The binder covers a patch of beta strands on a DUF1653 domain-containing protein from Curtobacterium, where valines, a leucine and a histidine lie beside an acidic loop. It is a nanobody, and each candidate below is a variant of the current lead, the best design up to that point. All structures and binding effects here are computed, and however reasonable they look, none has been measured.

Target sequence: MSSDVTPGRYRHFKGGEYEVVLVAKDVETEEPVVVYQALYGERGHWVRSLADFTAHVSRDGYDGPRFTRLD

Starting nanobody: QWQLVESGGGLVQAGGSLRLSCTASGFTFRILLMGWYRQTAGNEREWVAFIVRNGGTAYADSVKGRFTISRDNAKNTVYLQMNSLKPEDTAVYYCAAWPSTESVPLHWGQGTPVTVSS

Structure prediction before any mutation:
Amino acid sequence: MSSDVTPGRYRHFKGGEYEVVLVAKDVETEEPVVVYQALYGERGHWVRSLADFTAHVSRDGYDGPRFTRLD
Amino acid sequence: QWQLVESGGGLVQAGGSLRLSCTASGFTFRILLMGWYRQTAGNEREWVAFIVRNGGTAYADSVKGRFTISRDNAKNTVYLQMNSLKPEDTAVYYCAAWPSTESVPLHWGQGTPVTVSS
């Protein structure tokens, strides 16, 4: 599992595509976070912990990373 | 209930500067992410800048090098220093906040208009 998240395009395991715009992981007292934008619908921005963003998921017939980097 | 209140907008000549403020009030908080958006008439709201509580920042390409976001966690306030303003920066500027990582995505202020005259 990669803990190296960088700005760029990602696909969520349910198919949605997102653009990561900010990764704040060099924090002394705060949980690292990822800020990303949906590339569909209202194109809203979301924030998630780095741990949750990089988590492994086993559900609904899927077994792999929650988000996968796209080119 | 809590609120976001923007201030600091107004009329400014091209090349000038403005400093916008947005203060969150109404509860004890550790707001994780704050940011600024802007909207011109007939267009979708576009993001301008984000800042995380620990100070990490990101900017839209159209404002990099001209705008600076900062925050004062003790005052629950975010600032947008806008320098070298251009007529195309004319918009209503909105503050947004995300209280937690579970992405309650939209807490908007009522907006503060900025007009940049040529």

Numbering runs sequentially along each chain, without an antibody scheme.

## Candidate 1: CDR2 and CDR3

V52L, R53Y and T101S together score below the starting design. Binder Val52 sits against target Leu22, Ala24 and Val33, Arg53 pairs with target Glu30, and Thr101 rests on target Arg48. The variant cannot be placed reliably, so crowding at 52 and lost charge at 53 are only possible causes.

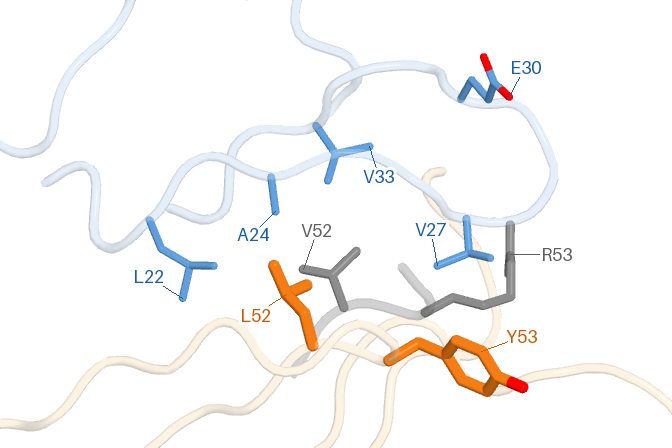
V52L and R53Y, with old side chains gray, new ones orange, and target Leu22, Ala24, Glu30 and Val33 blue. Throughout, dashed lines are the polar contacts of just the one model drawn; only those that persist from model to model count as bonds in the text.

## Candidate 2: Late CDR3

S103F with P105I comes out about level with the start, which remains the current lead. Binder Ser103 only grazes target Trp46 and Val47, as Pro105 does target His45. Neither replacement finds a lasting contact, so the added hydrophobic surface seems to go unused. Binder Thr101 also loses target Arg48.

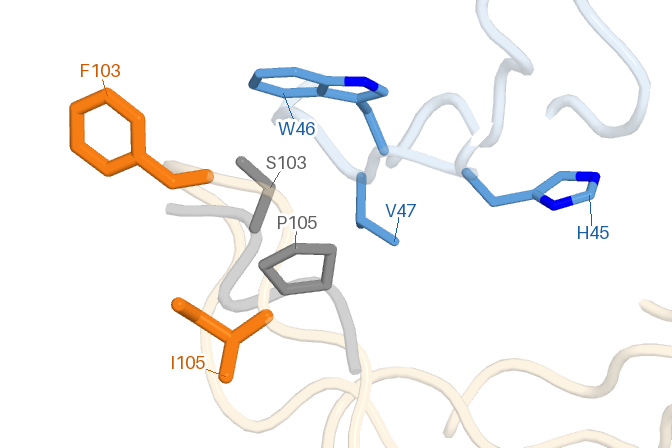
S103F and P105I near target His45, Trp46 and Val47.

## Candidate 3: Across CDR2

F50H, N54V and A58V fall far behind in the prediction. Binder Phe50 lies on target Val21, Val35 and His45, Asn54 on target Val27 and Glu30, and Ala58 on target Leu22. No dependable pose emerges. A polar histidine may suit those valines poorly, but the three effects cannot be separated.

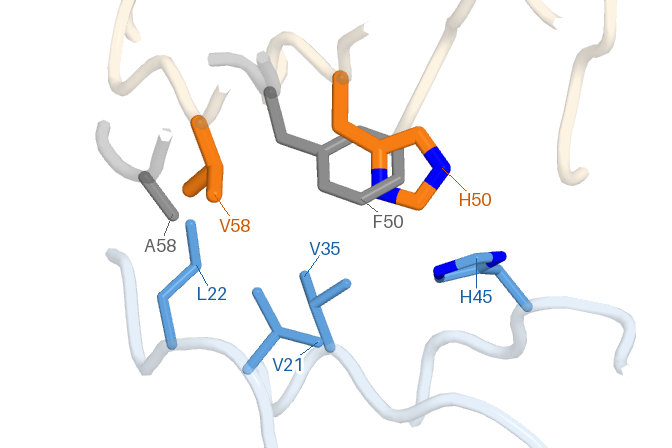
F50H and A58V with target Val21, Leu22, Val35 and His45.

## Candidate 4: Position 50

F50S alone scores far below the current lead. Serine is small and polar, and probably cannot replace the ring's coverage of target Val21, Val35 and His45. This one mutation is enough to leave the binder without a convincing placement.

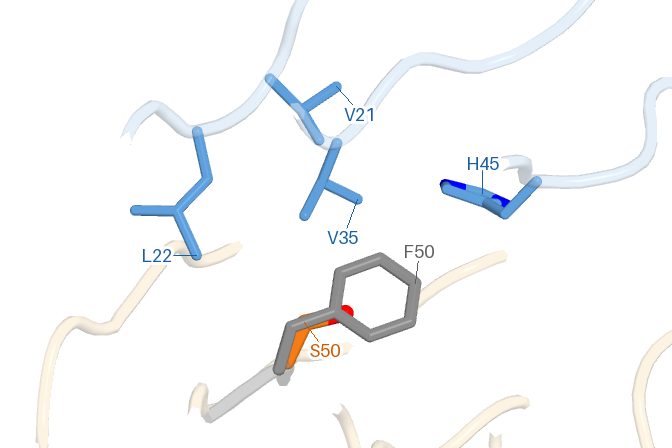
F50S beside target Val21, Leu22, Val35 and His45.

## Candidate 5: Positions 53 and 100

R53N with S100R comes out ahead in the prediction, and both carry forward. In CDR2, Asn53 gives up the salt bridge to target Glu30 but hydrogen-bonds to target Asp26 and the backbone of Val27. Binder Arg30 switches its salt bridge from target Glu30 to Glu28, and binder Leu32 gains target Asp26.

In CDR3, Ser100 only brushes target Val47, and Arg100 holds no steady contact. The rearrangement around the acidic loop therefore looks the likelier explanation, though neither mutation is tested alone.

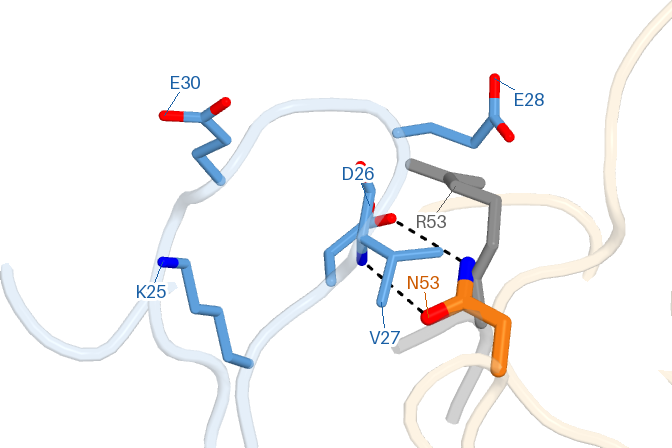
R53N with target Asp26, Val27, Glu28 and Glu30.

## Candidate 6: CDR1 and CDR3

L32I, W98I and E102P score below the new lead. Binder residue 32 keeps target Asp26 and trades Val33 for Val47, while residue 98 extends its contacts from target Val47 to His45 and Trp46. Binder Glu102 has a backbone hydrogen bond with target Val47, which disappears with proline. Proline lacks an amide hydrogen and restricts the backbone, so it may account for part of the loss.

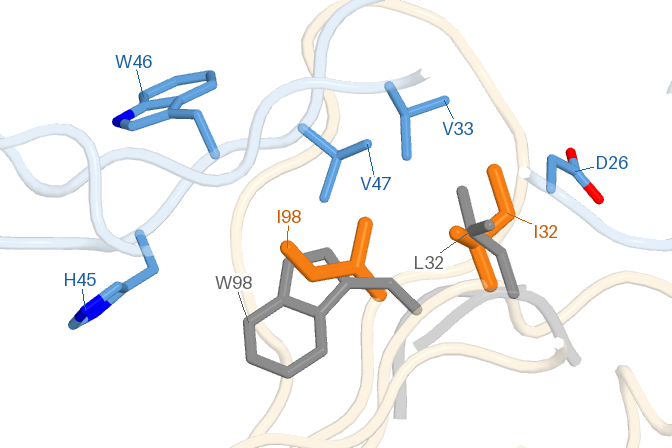
L32I and W98I with target Asp26, Val33, His45, Trp46 and Val47.

## Candidate 7: Positions 53, 54 and 102

N53R, N54G and E102Q score above the current lead, and all three are kept. The restored Arg53 replaces asparagine's hydrogen bonds with a salt bridge to target Asp26 and packing on Glu28. Gly54 largely gives up contact with target Lys25, though its flexibility may help CDR2 settle.

Gln102 keeps the backbone bond to target Val47 and adds a hydrogen bond to target Arg48, while binder Trp98 regains one to the backbone of target His45. Position 53 has now changed both ways in improved candidates, so its value probably depends on the accompanying mutations.

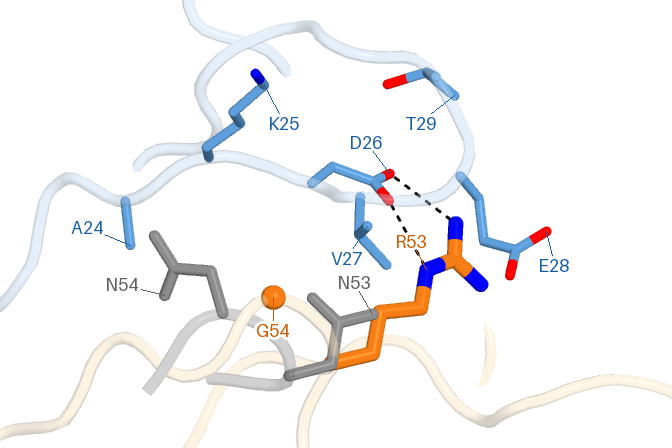
N53R and N54G along target Ala24 through Thr29.

## Candidate 8: Position 57

T57I comes out ahead in the prediction and joins the current lead. Threonine and isoleucine both merely skim target Leu22 from this CDR2 position, and binder Phe50 loses its contact with target Val35. The contacts do not explain the gain.

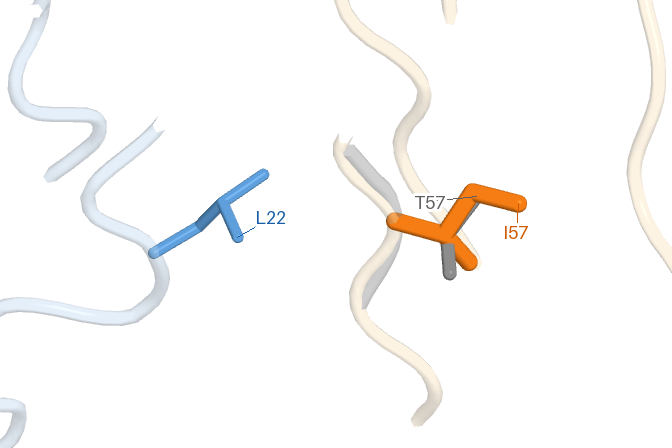
T57I next to target Leu22.

## Candidate 9: Position 98

W98I by itself lands far behind in the prediction. Isoleucine still touches target His45 and Val47, but has no counterpart to the indole NH, and the hydrogen bond to the His45 backbone is lost. Binder Leu32 and Val52 also lose target Val33, and binder Phe50 loses target Val21. The large ring plausibly helps seat the neighbouring side chains.

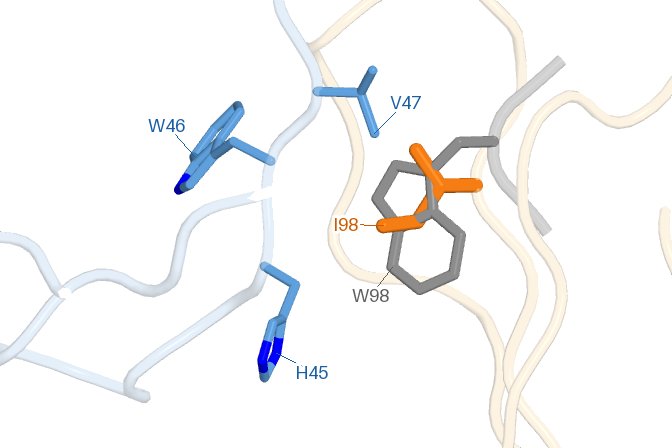
W98I against target His45, Trp46 and Val47.

## Candidate 10: All three CDRs

With R30H, G54K and W98Q, the design scores far below the current lead and has no trustworthy pose. Binder Arg30's salt bridge to target Glu28, Gly54's flexibility near target Lys25, and Trp98's packing on target His45 and Val47 are all at stake. Any of them could contribute.

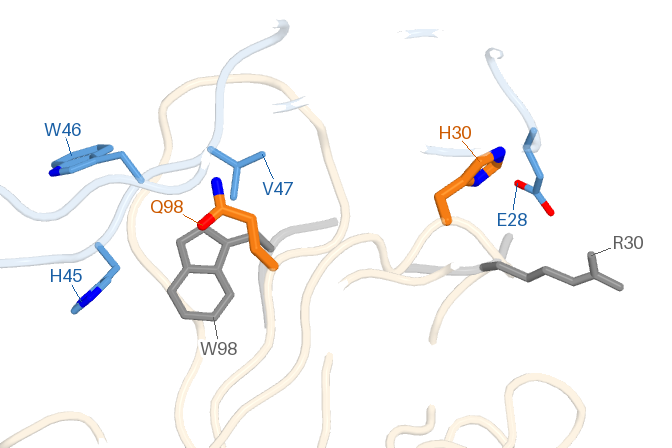
W98Q and R30H with target Glu28, His45, Trp46 and Val47.

## Candidate 11: Positions 32 and 52

L32F plus V52A comes out far behind in the prediction. Binder Leu32 touches target Asp26, Val33 and Val47, and binder Val52 meets the same Val33 along with target Ala24. Enlarging one while shrinking the other may spoil a shared fit, although there is no reliable model to confirm it.

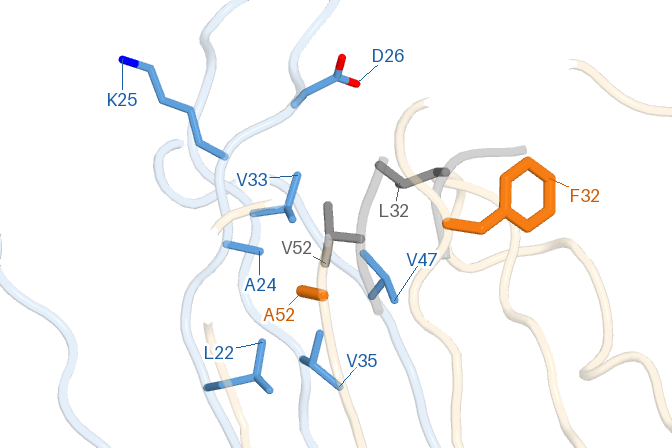
V52A and L32F around target Ala24, Asp26, Val33 and Val47.

## Candidate 12: Positions 30, 33 and 101

R30Y, L33I and T101W score far below the current lead. Tyrosine removes the charge facing target Glu28, isoleucine moves the branch point of a side chain lying on target Val35 and Val47, and tryptophan adds bulk where threonine meets target Arg48. The placement is uncertain, so the cause remains open.

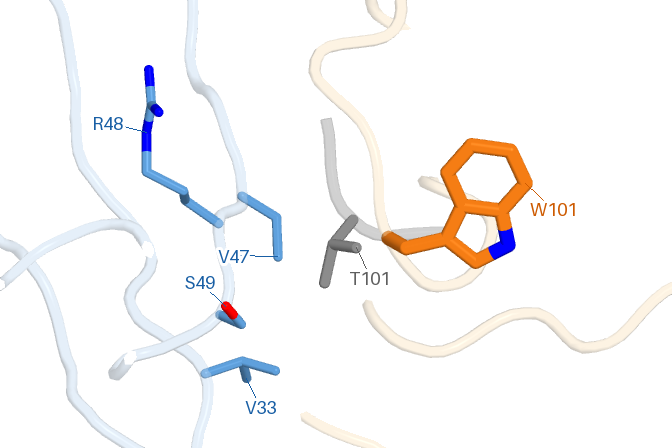
T101W near target Val33, Val47, Arg48 and Ser49.

## Candidate 13: Positions 52 and 53

The prediction puts V52Y with R53N far behind. Tyr52 keeps valine's contacts with target Ala24 and Val33 and adds Lys25, Asp26 and Val47, but binder Leu32 loses all three of its partners. The ring appears to gain contacts by displacing a neighbour. Meanwhile, Asn53 hydrogen-bonds to the backbone of target Val27, replacing the current lead's salt bridges to target Asp26 and Glu28.

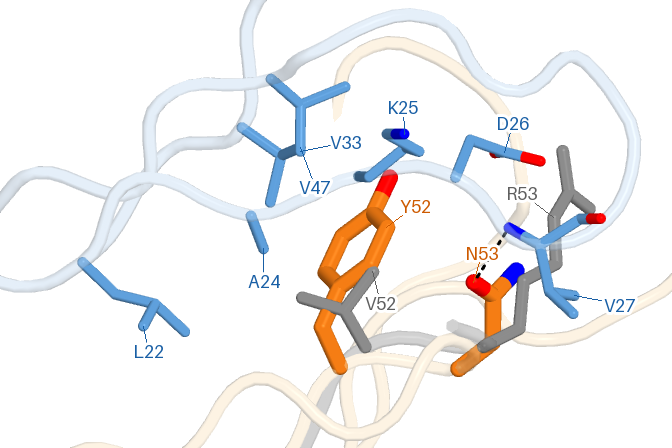
V52Y and R53N with target Ala24, Lys25, Asp26, Val27, Val33 and Val47.

## Candidate 14: Position 53

On its own, R53H scores far below the current lead. Histidine is shorter and mostly neutral, and a backbone hydrogen bond with target Val27 replaces the salt bridges to target Asp26 and Glu28. Binder Arg30 picks up Asp26, apparently without compensating, and binder Leu32 loses target Val33. In this setting, arginine's reach and charge seem important.

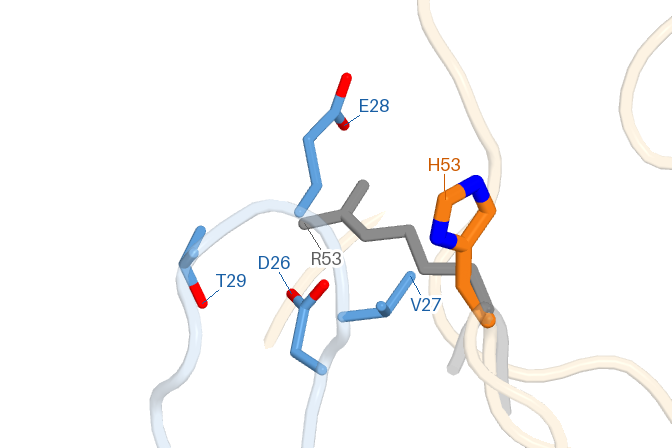
R53H beside target Asp26, Val27, Glu28 and Thr29.

## Candidate 15: Positions 98 and 101

W98L and T101S come out far behind in the prediction, with no settled pose. Leucine's side chain cannot hydrogen-bond to the backbone of target His45, and serine removes a methyl group from the residue against target Arg48. Given W98I, the missing tryptophan is the stronger suspect.

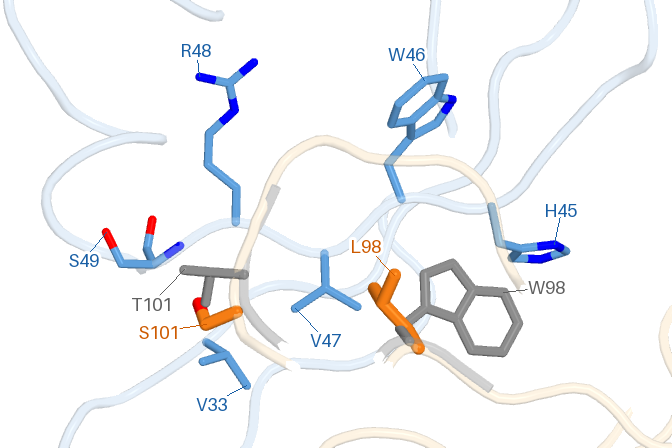
T101S and W98L along target His45 through Ser49.

## Candidate 16: Within CDR1

The pair R30Y and L32Y scores far below the current lead. Tyr30 cannot form a salt bridge with target Glu28, and Tyr32 may be too large for leucine's place among target Asp26, Val33 and Val47. Both are inferences, since the complex is not modelled with confidence.

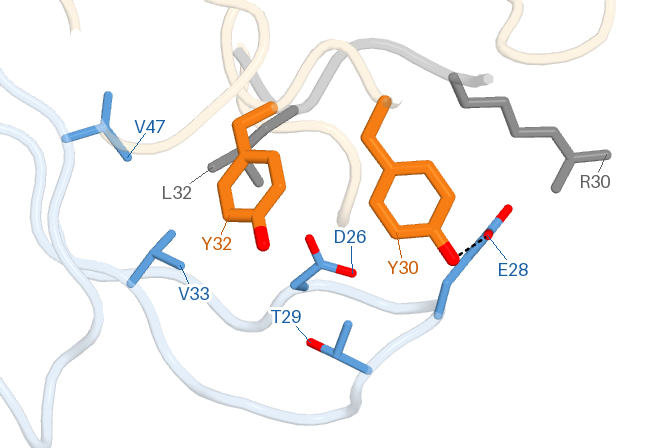
L32Y and R30Y with target Asp26, Glu28, Val33 and Val47.

## Candidate 17: Positions 52, 57 and 98

V52L, I57T and W98L finish far behind in the prediction, without a credible pose. They lengthen the side chain against target Ala24 and Val33, undo the favorable mutation near target Leu22, and remove the ring on target His45 and Val47. Several costs may be adding up.

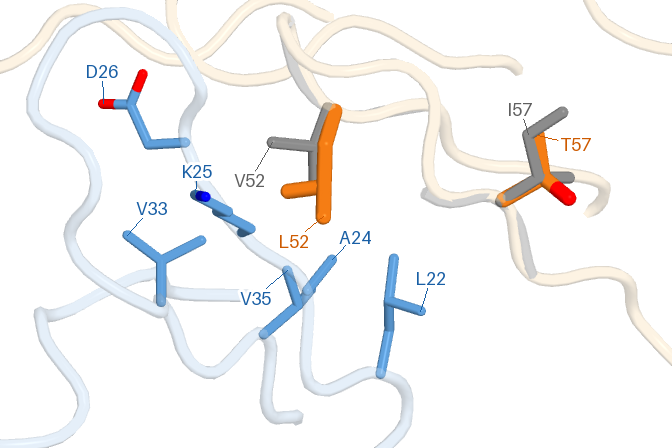
V52L and I57T, laid onto the earlier design's pose, near target Leu22, Ala24 and Val33.

## Candidate 18: Positions 54, 56 and 98

G54E, G56F and W98Q score far below the current lead. Binder Gly54 lightly touches target Lys25 and Val27, and Gly56 does the same with target Leu22 and Ala24. Replacing them could strain CDR2 and put negative charge near the acidic loop. With Trp98 also gone and no firm pose, their share is unknown.

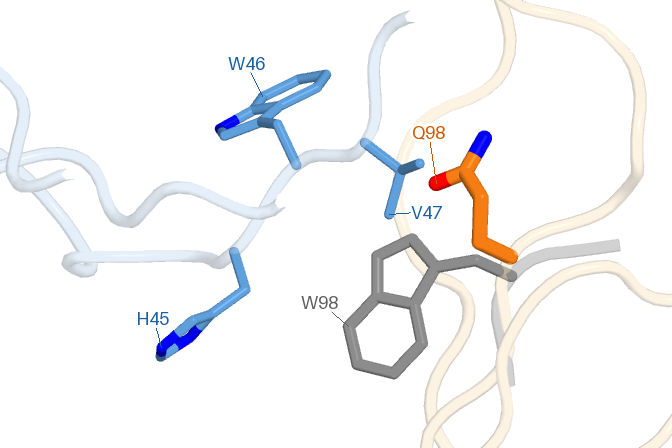
W98Q facing target His45, Trp46 and Val47.

## The best design and what the target favors

Candidate 8 is the overall best, scoring far above the start with a confidently predicted interface. It carries N54G, T57I, S100R and E102Q, with position 53 back at arginine.

Final sequence: QWQLVESGGGLVQAGGSLRLSCTASGFTFRILLMGWYRQTAGNEREWVAFIVRGGGIAYADSVKGRFTISRDNAKNTVYLQMNSLKPEDTAVYYCAAWPRTQSVPLHWGQGTPVTVSS

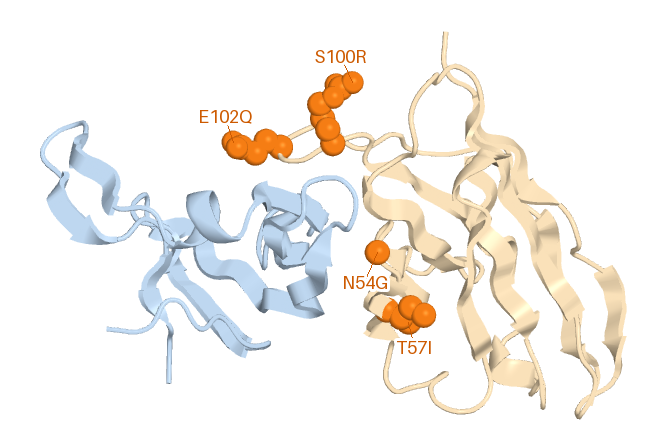
The final complex, with the target pale blue, the binder pale orange, and side chains that differ from the start as orange spheres.

The predictions favor aromatic binder residues around target His45, especially Phe50 and Trp98, and a long, positive Arg53 facing target Asp26 and Glu28. Single mutations support those three choices, as well as Ile57, whose benefit is unexplained. The binder's framework Tyr37 and Trp47 also contact His45 but are untested.

Evidence from combined mutations points to modest aliphatic side chains at binder positions 32, 33 and 52 over the target's valines, Arg30 beside target Glu28, glycine at 54, and a residue such as Gln102 that can pair with the backbone of target Val47. The predictions argue against shrinking the aromatic anchors or replacing Arg53 in this final setting and, less certainly, against rings at 32 or 52 and proline at 102.